Student: The target is an MntA family adenylyltransferase antitoxin from a Paenibacillus type VII toxin-antitoxin system. Its sequence is: MLLDPSIRQHFMRTASEHRNVRRVFLFGSRAKGDADERSDIDLAVEAPEADEREWLEIMHQLEDFETLLAMDIIRLDEASSSLREVIYKEGQIVYEQPKGETKPDELRQRDHAVKGSD

The starting design, a 64-residue minibinder, is: MSEEERLMEVRLEMYRMFKRIRREGLGYRAFFAMVLYFLYRFPEFGDAILKFGYRLYRRFRRYQ

A model of the two together, with the target as the first chain:
């Protein structure tokens, strides 16, 4: 995987902050080894349960990195079946949600008593 | 509504229209007309709209 460690860490950290992100794939030239350091960054995000607002937040936060490189972020759930198959076959995982992570909410949520308090 | 919340609503509306343009197979003229509409309608967010529009443009190019 041809990906600068600092931007890779940014993607991992950002994805981990969203419980609805299951996996993030790098695809395209960087995943196939046809890239150099100036190539576009092509990401596919698996987030089937995110609504449009959360999806836009995920996209925005992933793109929020100081770089001259272009990022093309697609939602895997909105991709054609043929594109999804290519990504599953040729893509490389940048982030995968840990199984048994404390983020799974087996209860209705403990009432995060976190409202606008004042 | 805070300015940040207003901008998020604008971005959501832009994204929804972008998806419609893509789904209906409309061309670059429809895409750039959308960007111009949002710049005209929400001039207070012009820089943010241009930045988001450019990000959507790169994706639109990929789907053409």
């Amino acid at each position: 995987m041809l990906l600068d460690p600092s931007i890779r860490q940014h993607f991992m950290r950002t994805a981990s902050e969203h419980r609805n992100v299951r996996r993030v794939f790098l695809f395209g030239s960087r995943a196939k080894g046809d890239a150099d350091e100036r190539s576009d960054i092509d990401l596919a995000v698996e987030a089937p349960e995110a609504d449009e607002r959360e999806w836009l937040e995920i996209m925005h936060q992933l793109e929020d990195f100081e770089t001259l490189l272009a990022m093309d972020i697609i939602r895997l759930d909105e991709a054609s079946s043929s594109l999804r198959e290519v990504i599953y076959k040729e893509g490389q995982i940048v982030y995968e949600q840990p199984k048994g992570e404390t983020k799974p909410d087996e209860l209705r949520q403990r009432d995060h008593a976190v409202k606008g308090s004042d | 509504m805070s300015e940040e919340e207003r901008l998020m609503e604008v971005r959501l509306e832009m994204y929804r229209m972008f998806k419609r343009i893509r789904r209906e197979g409309l061309g670059y003229r429809a895409f750039f007309a959308m960007v111009l509409y949002f710049l005209y309608r929400f001039p207070e967010f012009g820089d943010a709209i241009l930045k988001f529009g450019y990000r959507l443009y790169r994706r639109f190019r990929r789907y053409q």

Where do they meet?

Tutor: Binder helix 1 lies against the target helix bearing Glu52, Arg53, Leu56 and His60. Binder helix 3 reaches the target's Phe27 and its acidic Asp40, Asp42, Glu63 and Asp72. Every structure and outcome here is computed, not measured.

Student: The first trial changes the binder's methionine 8 to phenylalanine and arginine 55 to lysine. Met8 rests on target Leu56, and Arg55 forms a salt bridge with target Glu63.

Tutor: The pair ranks higher and becomes the best design so far, on which the next edits build. Phe8 covers target Arg53, Leu56 and Glu57, while Lys55 keeps the bridge. The ring's wider reach may help, though neither edit is tested alone.

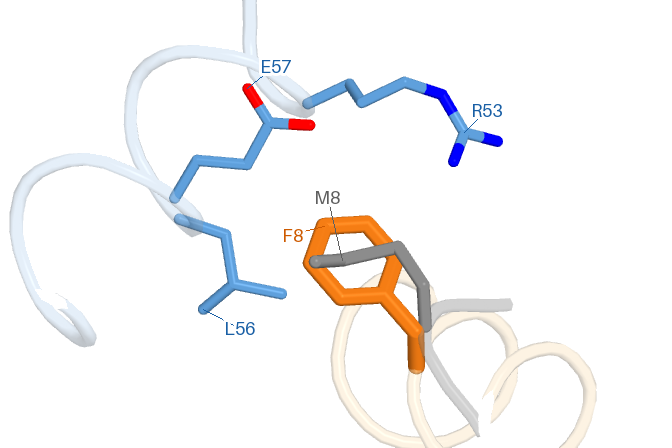
Methionine 8 to phenylalanine beside target Arg53, Leu56 and Glu57, with the old side chain gray, the new one orange and target residues blue. Only one of the repeated predictions is pictured each time, with dashes for its possible hydrogen bonds; the text counts only contacts that most of the models share.

Student: What about lysine 55 back to arginine, with arginine 58 to asparagine? They bridge to target Glu63 and to target Asp40 and Asp72, respectively.

Tutor: That ranks lower and is dropped. No reliable binding arrangement emerges. Since the starting design accommodates Arg55, losing the charge at 58 is the likelier cause.

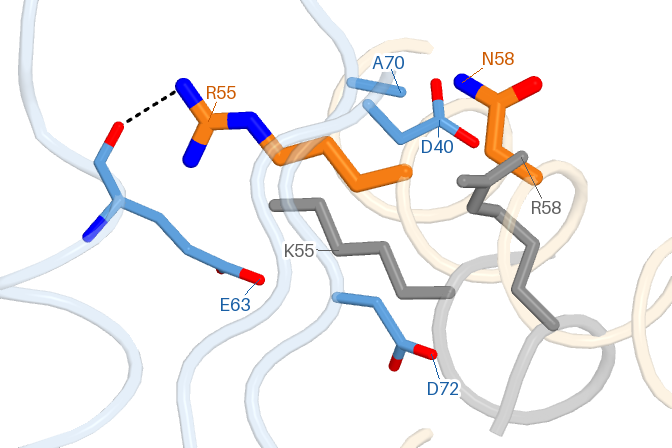
Lysine 55 to arginine and arginine 58 to asparagine, with target Asp40, Glu63 and Asp72.

Student: And arginine 11 to tyrosine, with leucine 39 to alanine? Arg11 grazes target Leu56 and His60; Leu39, in helix 2, has no lasting contact.

Tutor: This is a better predicted binder, so both edits stay. Tyr11 lies against target His60, while Ala39 remains off the interface. Contact between the rings is a plausible but unisolated cause.

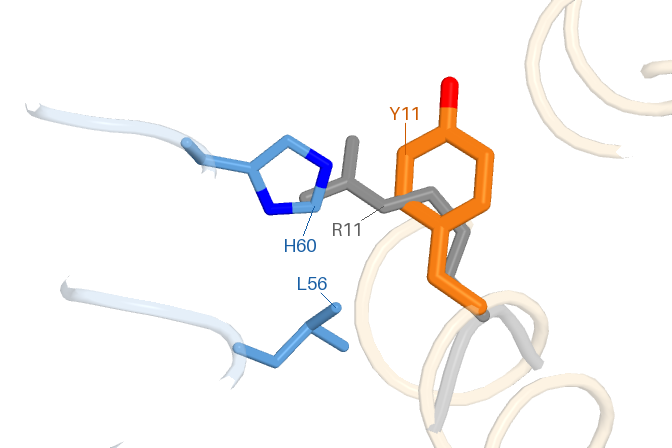
Arginine 11 to tyrosine, near target Leu56 and His60.

Student: Arg62 in helix 3 touches target Phe27 and bridges to Asp42 and Asp72. What does arginine 62 to glycine do?

Tutor: It is predicted to diminish binding and is discarded. Gly62 holds no contact, probably leaving this patch uncovered, and glycine also tends to destabilize helices.

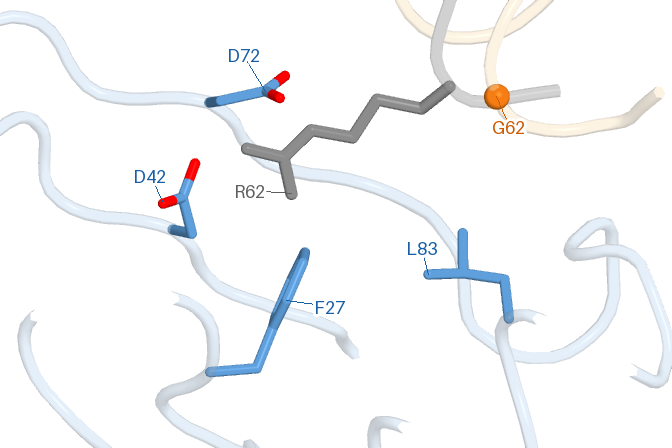
Arginine 62 to glycine, with target Phe27, Asp42 and Asp72.

Student: And arginine 62 to glutamate, reversing the charge in those bridges?

Tutor: It ranks about the same and is not adopted. Glu62 touches target Leu83 instead, which suggests that the bridges contribute little overall.

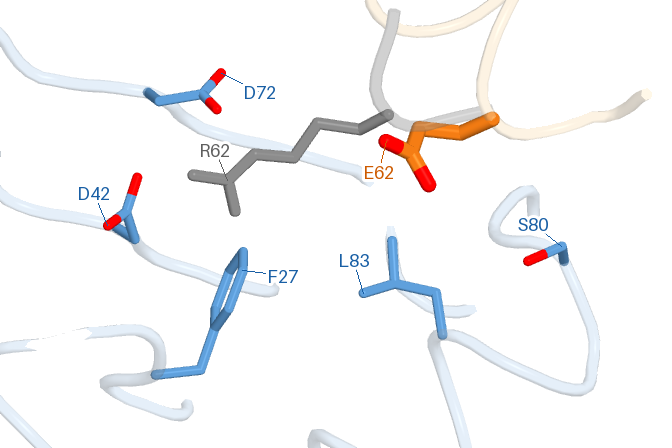
Arginine 62 to glutamate, with target Asp42, Asp72 and Leu83.

Student: The binder's Arg59 touches target Met59 and Ile73, bridges to Glu63 and hydrogen-bonds to the Ile73 backbone. How does arginine 59 to phenylalanine fare?

Tutor: The ranking hardly moves, so arginine stays. Phe59 sits against target Ile74, perhaps making up for the lost polar contacts.

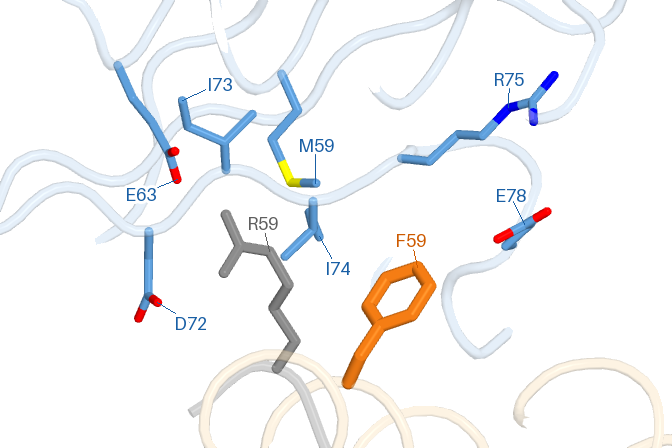
Arginine 59 to phenylalanine, with target Glu63, Ile73 and Ile74.

Student: And arginine 59 to leucine, at the same spot?

Tutor: That ranks better and is carried forward. Leu59 only brushes target Met59, Ile73 and Ile74, so its contacts don't explain the gain. A modest nonpolar side chain may simply suit these greasy neighbors.

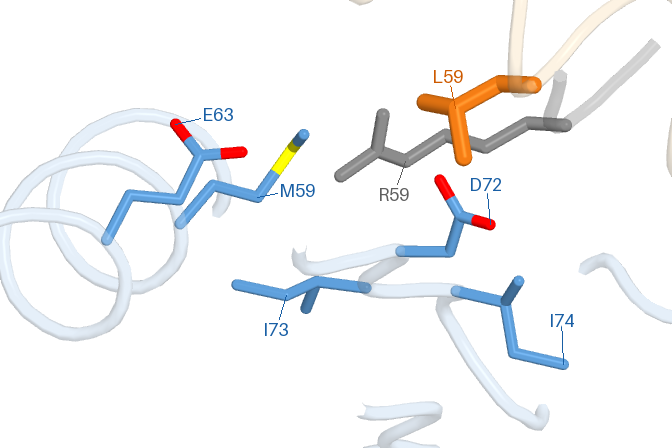
Arginine 59 to leucine, with target Met59, Ile73 and Ile74.

Student: Arg62 still contacts target Phe27, Asp42 and Asp72. What about arginine 62 to isoleucine?

Tutor: It is predicted to boost binding greatly and joins the best design so far. Ile62 nestles against target Phe27, Asp72 and Ile74. Despite the nearby acids, this patch seems to reward nonpolar packing more than charge.

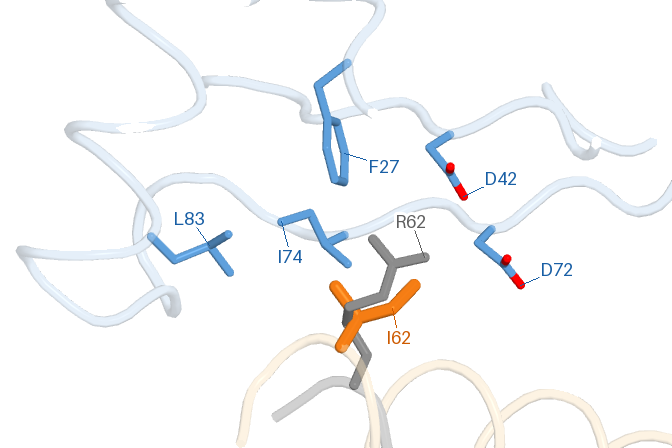
Arginine 62 to isoleucine, with target Phe27, Asp72 and Ile74.

Student: Next is lysine 55 to valine, where the lysine pairs with target Glu63.

Tutor: It ranks far lower, with no trustworthy placement on the target, and is rejected. Valine cannot form that bridge, which may matter especially with Arg59 gone.

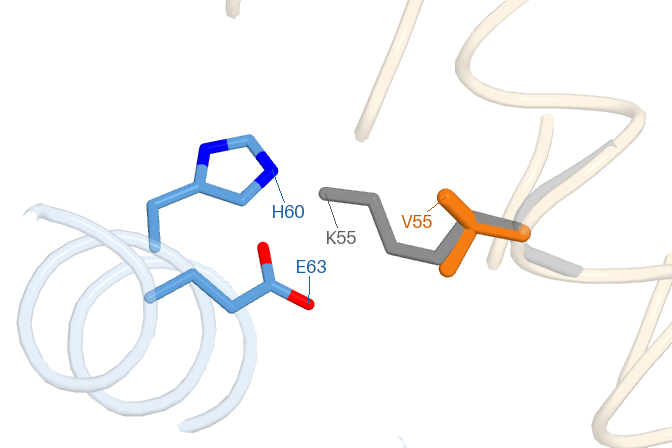
Lysine 55 to valine, laid onto the earlier design's pose near target His60 and Glu63.

Student: What of phenylalanine 8 to leucine with arginine 22 to asparagine? Phe8 now spans target Arg53, Leu56, Glu57 and His60; Arg22 holds target Glu78 by both side chain and backbone.

Tutor: That is a much poorer predicted binder, so neither stays. Leu8 retains only target Arg53, and Asn22 scarcely reaches Glu78. Either loss could be responsible.

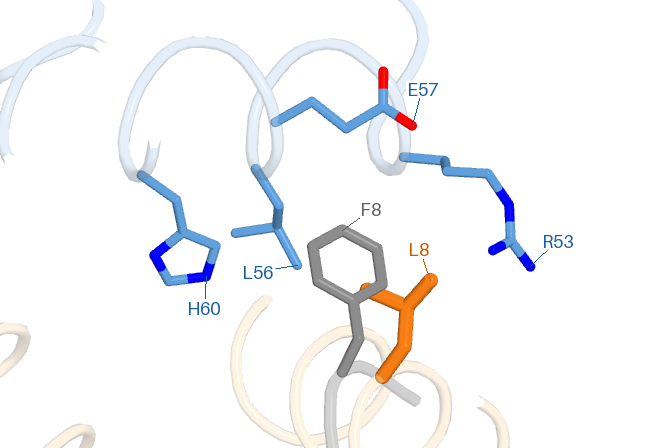
Phenylalanine 8 to leucine, with target Arg53, Leu56, Glu57 and His60.

Student: And arginine 20 to glutamate with leucine 36 to alanine? Neither keeps contact with the target.

Tutor: The ranking is essentially unchanged, and they are left out. The replacements make no steady contact either, which probably explains it.

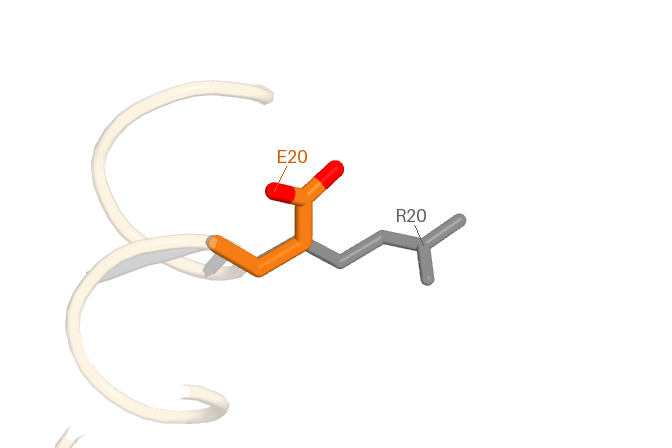
Arginine 20 to glutamate, with no target residue close enough to draw.

Student: Lys19 bridges to target Glu52 and Glu78, though it sits near the positive Arg75. How about lysine 19 to proline?

Tutor: It ranks far worse and is set aside. Pro19 loses both bridges and probably distorts helix 1, where other contacts also disappear.

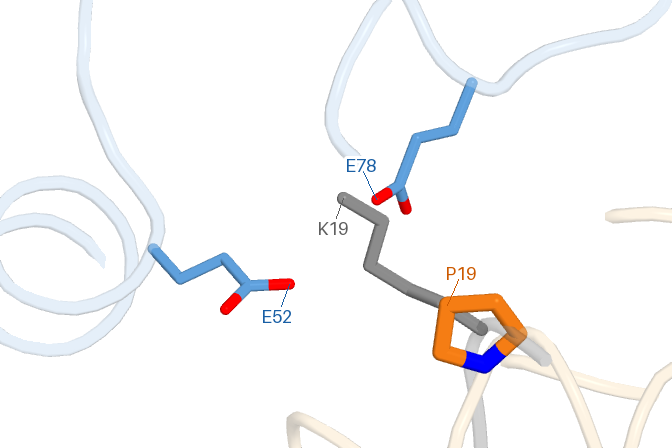
Lysine 19 to proline, with target Glu52 and Glu78.

Student: Leu12 lies against target Glu52, Arg53 and Leu56. What does leucine 12 to tryptophan do?

Tutor: It is predicted to diminish binding sharply, so leucine remains. Trp12 touches the same residues, but binder Phe8 loses target His60 and binder Tyr15 loses target Met59. The bulk may shift the helix.

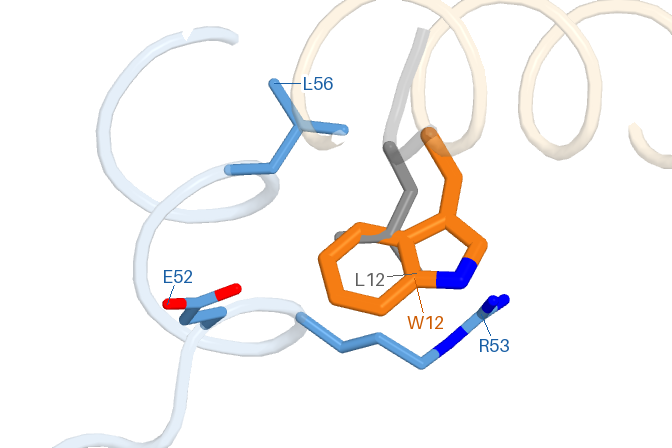
Leucine 12 to tryptophan, with target Glu52, Arg53 and Leu56.

Student: Now lysine 19 to glutamine with isoleucine 62 to tyrosine. Lys19 holds target Glu52 and Glu78; Ile62 touches target Phe27, Asp72 and Ile74.

Tutor: The pair ranks much lower and is dropped. Gln19 has just a hydrogen bond to target Glu78. Tyr62 adds contact with target Leu83 and hydrogen bonds to Asp42 and Asp72. Lost charge or excess bulk could outweigh these additions.

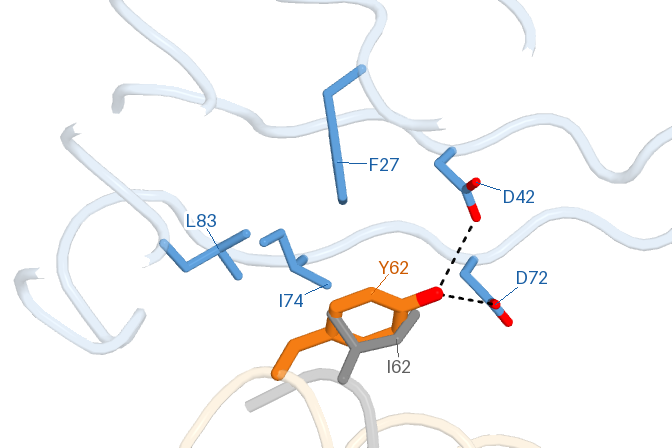
Isoleucine 62 to tyrosine, with target Phe27, Asp42, Asp72 and Leu83.

Student: What about tyrosine 11 to lysine with leucine 36 to alanine? Tyr11 rests on target His60, and Leu36 has no steady partner.

Tutor: It ranks about level and is not kept. Lys11 only skims target Leu56 and His60, and Ala36 stays clear, so the ring at 11 looks dispensable in this design.

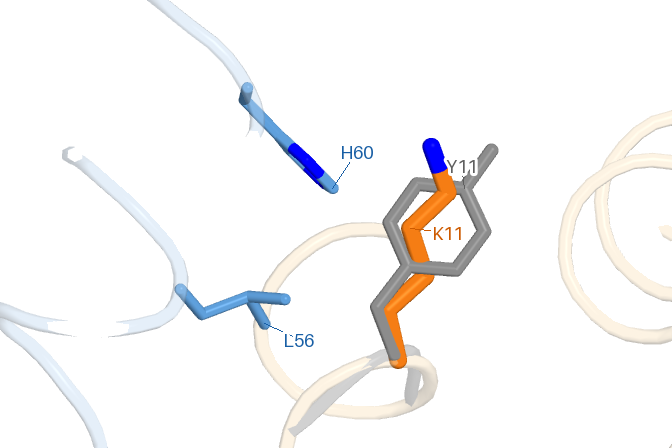
Tyrosine 11 to lysine, near target Leu56 and His60.

Student: And leucine 12 to phenylalanine with tyrosine 63 to histidine? Leu12 touches target Glu52, Arg53 and Leu56. Tyr63 touches target Ile74, Glu78 and Ala79 and hydrogen-bonds to the Arg75 backbone.

Tutor: This is a far poorer predicted binder, also discarded. Phe12 keeps its partners, but binder Arg16 loses its bridge to target Glu52. His63 loses target Glu78 and the hydrogen bond. Crowding at 12 and those losses may both count.

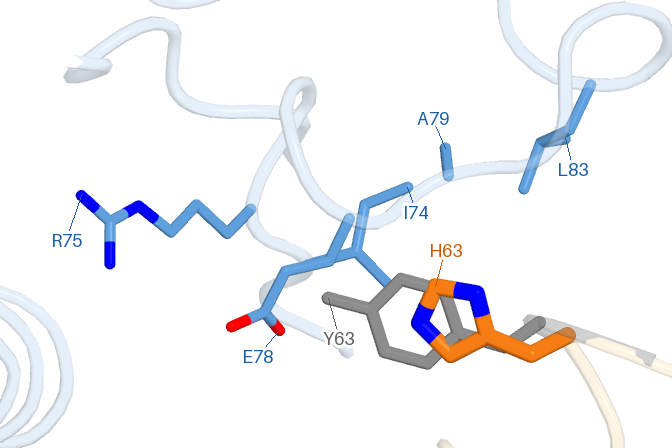
Tyrosine 63 to histidine, with target Ile74, Arg75, Glu78 and Ala79.

Student: How about glutamate 9 to methionine with tyrosine 63 to phenylalanine? Glu9 bridges to target Arg53, and Tyr63 bonds to the target's Arg75 backbone.

Tutor: They rank far worse and are rejected. Met9 hardly touches target Arg53. Phe63, lacking the hydroxyl, loses that bond and target Glu78 while gaining Leu83. Either missing polar link could explain it.

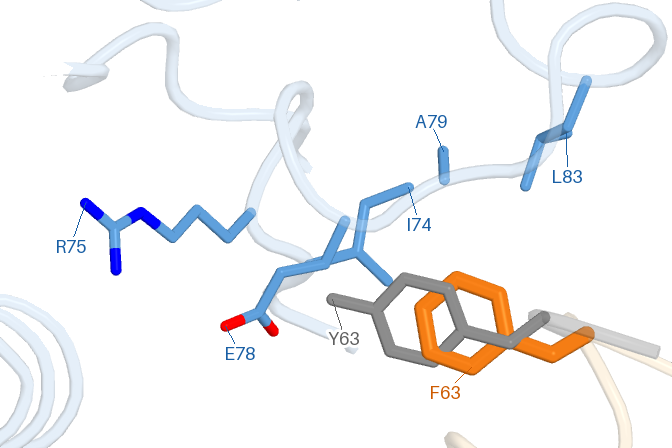
Tyrosine 63 to phenylalanine, with target Arg75, Glu78 and Leu83.

Student: And lysine 19 to serine with isoleucine 62 to tyrosine, replacing the partners of target Glu52 and Glu78 and of Phe27, Asp72 and Ile74?

Tutor: That ranks far lower too and is not kept. Ser19 barely reaches the glutamates, while Tyr62 again bonds to target Asp42 and Asp72 and adds a backbone bond to Ser80. Tyr62 never appears without the loss of Lys19, so its own effect is unresolved.

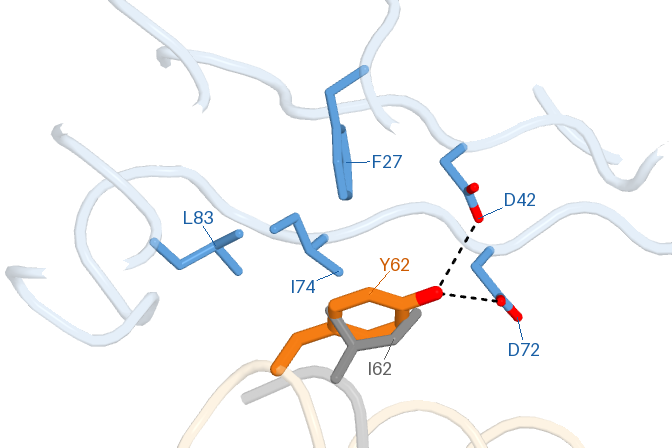
Isoleucine 62 to tyrosine, with target Phe27, Asp42, Asp72 and Ile74.

Student: Which design is best overall?

Tutor: The one carrying Phe8, Tyr11, Ala39, Lys55, Leu59 and Ile62. It ranks far higher than the start, with a confidently predicted interface: MSEEERLFEVYLEMYRMFKRIRREGLGYRAFFAMVLYFAYRFPEFGDAILKFGYKLYRLFRIYQ

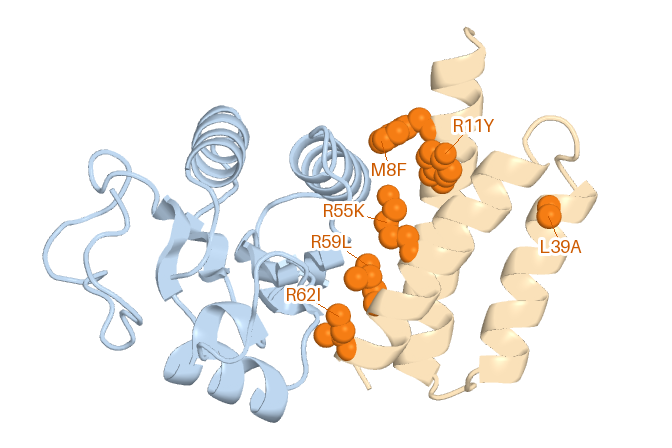
The final complex, with the target pale blue, the binder pale orange and side chains that differ from the start as orange spheres.

Student: So what does this target want from a binder?

Tutor: The predictions favor nonpolar packing bordered by matched charges. On helix 1, that means Phe8 and a modestly sized Leu12 over target Leu56, with Lys19 between target Glu52 and Glu78. On helix 3, it means leucine at 59, isoleucine at 62 against target Phe27 and Ile74, and a positive charge at 55 for target Glu63.

Binder Glu9, Arg22, Arg58 and Tyr63 also look worth keeping for their polar links, though each is changed only alongside another edit. Binder positions 11, 20 and 36 seem tolerant. The predictions argue against large rings at 12, proline at 19, valine at 55 and glycine at 62.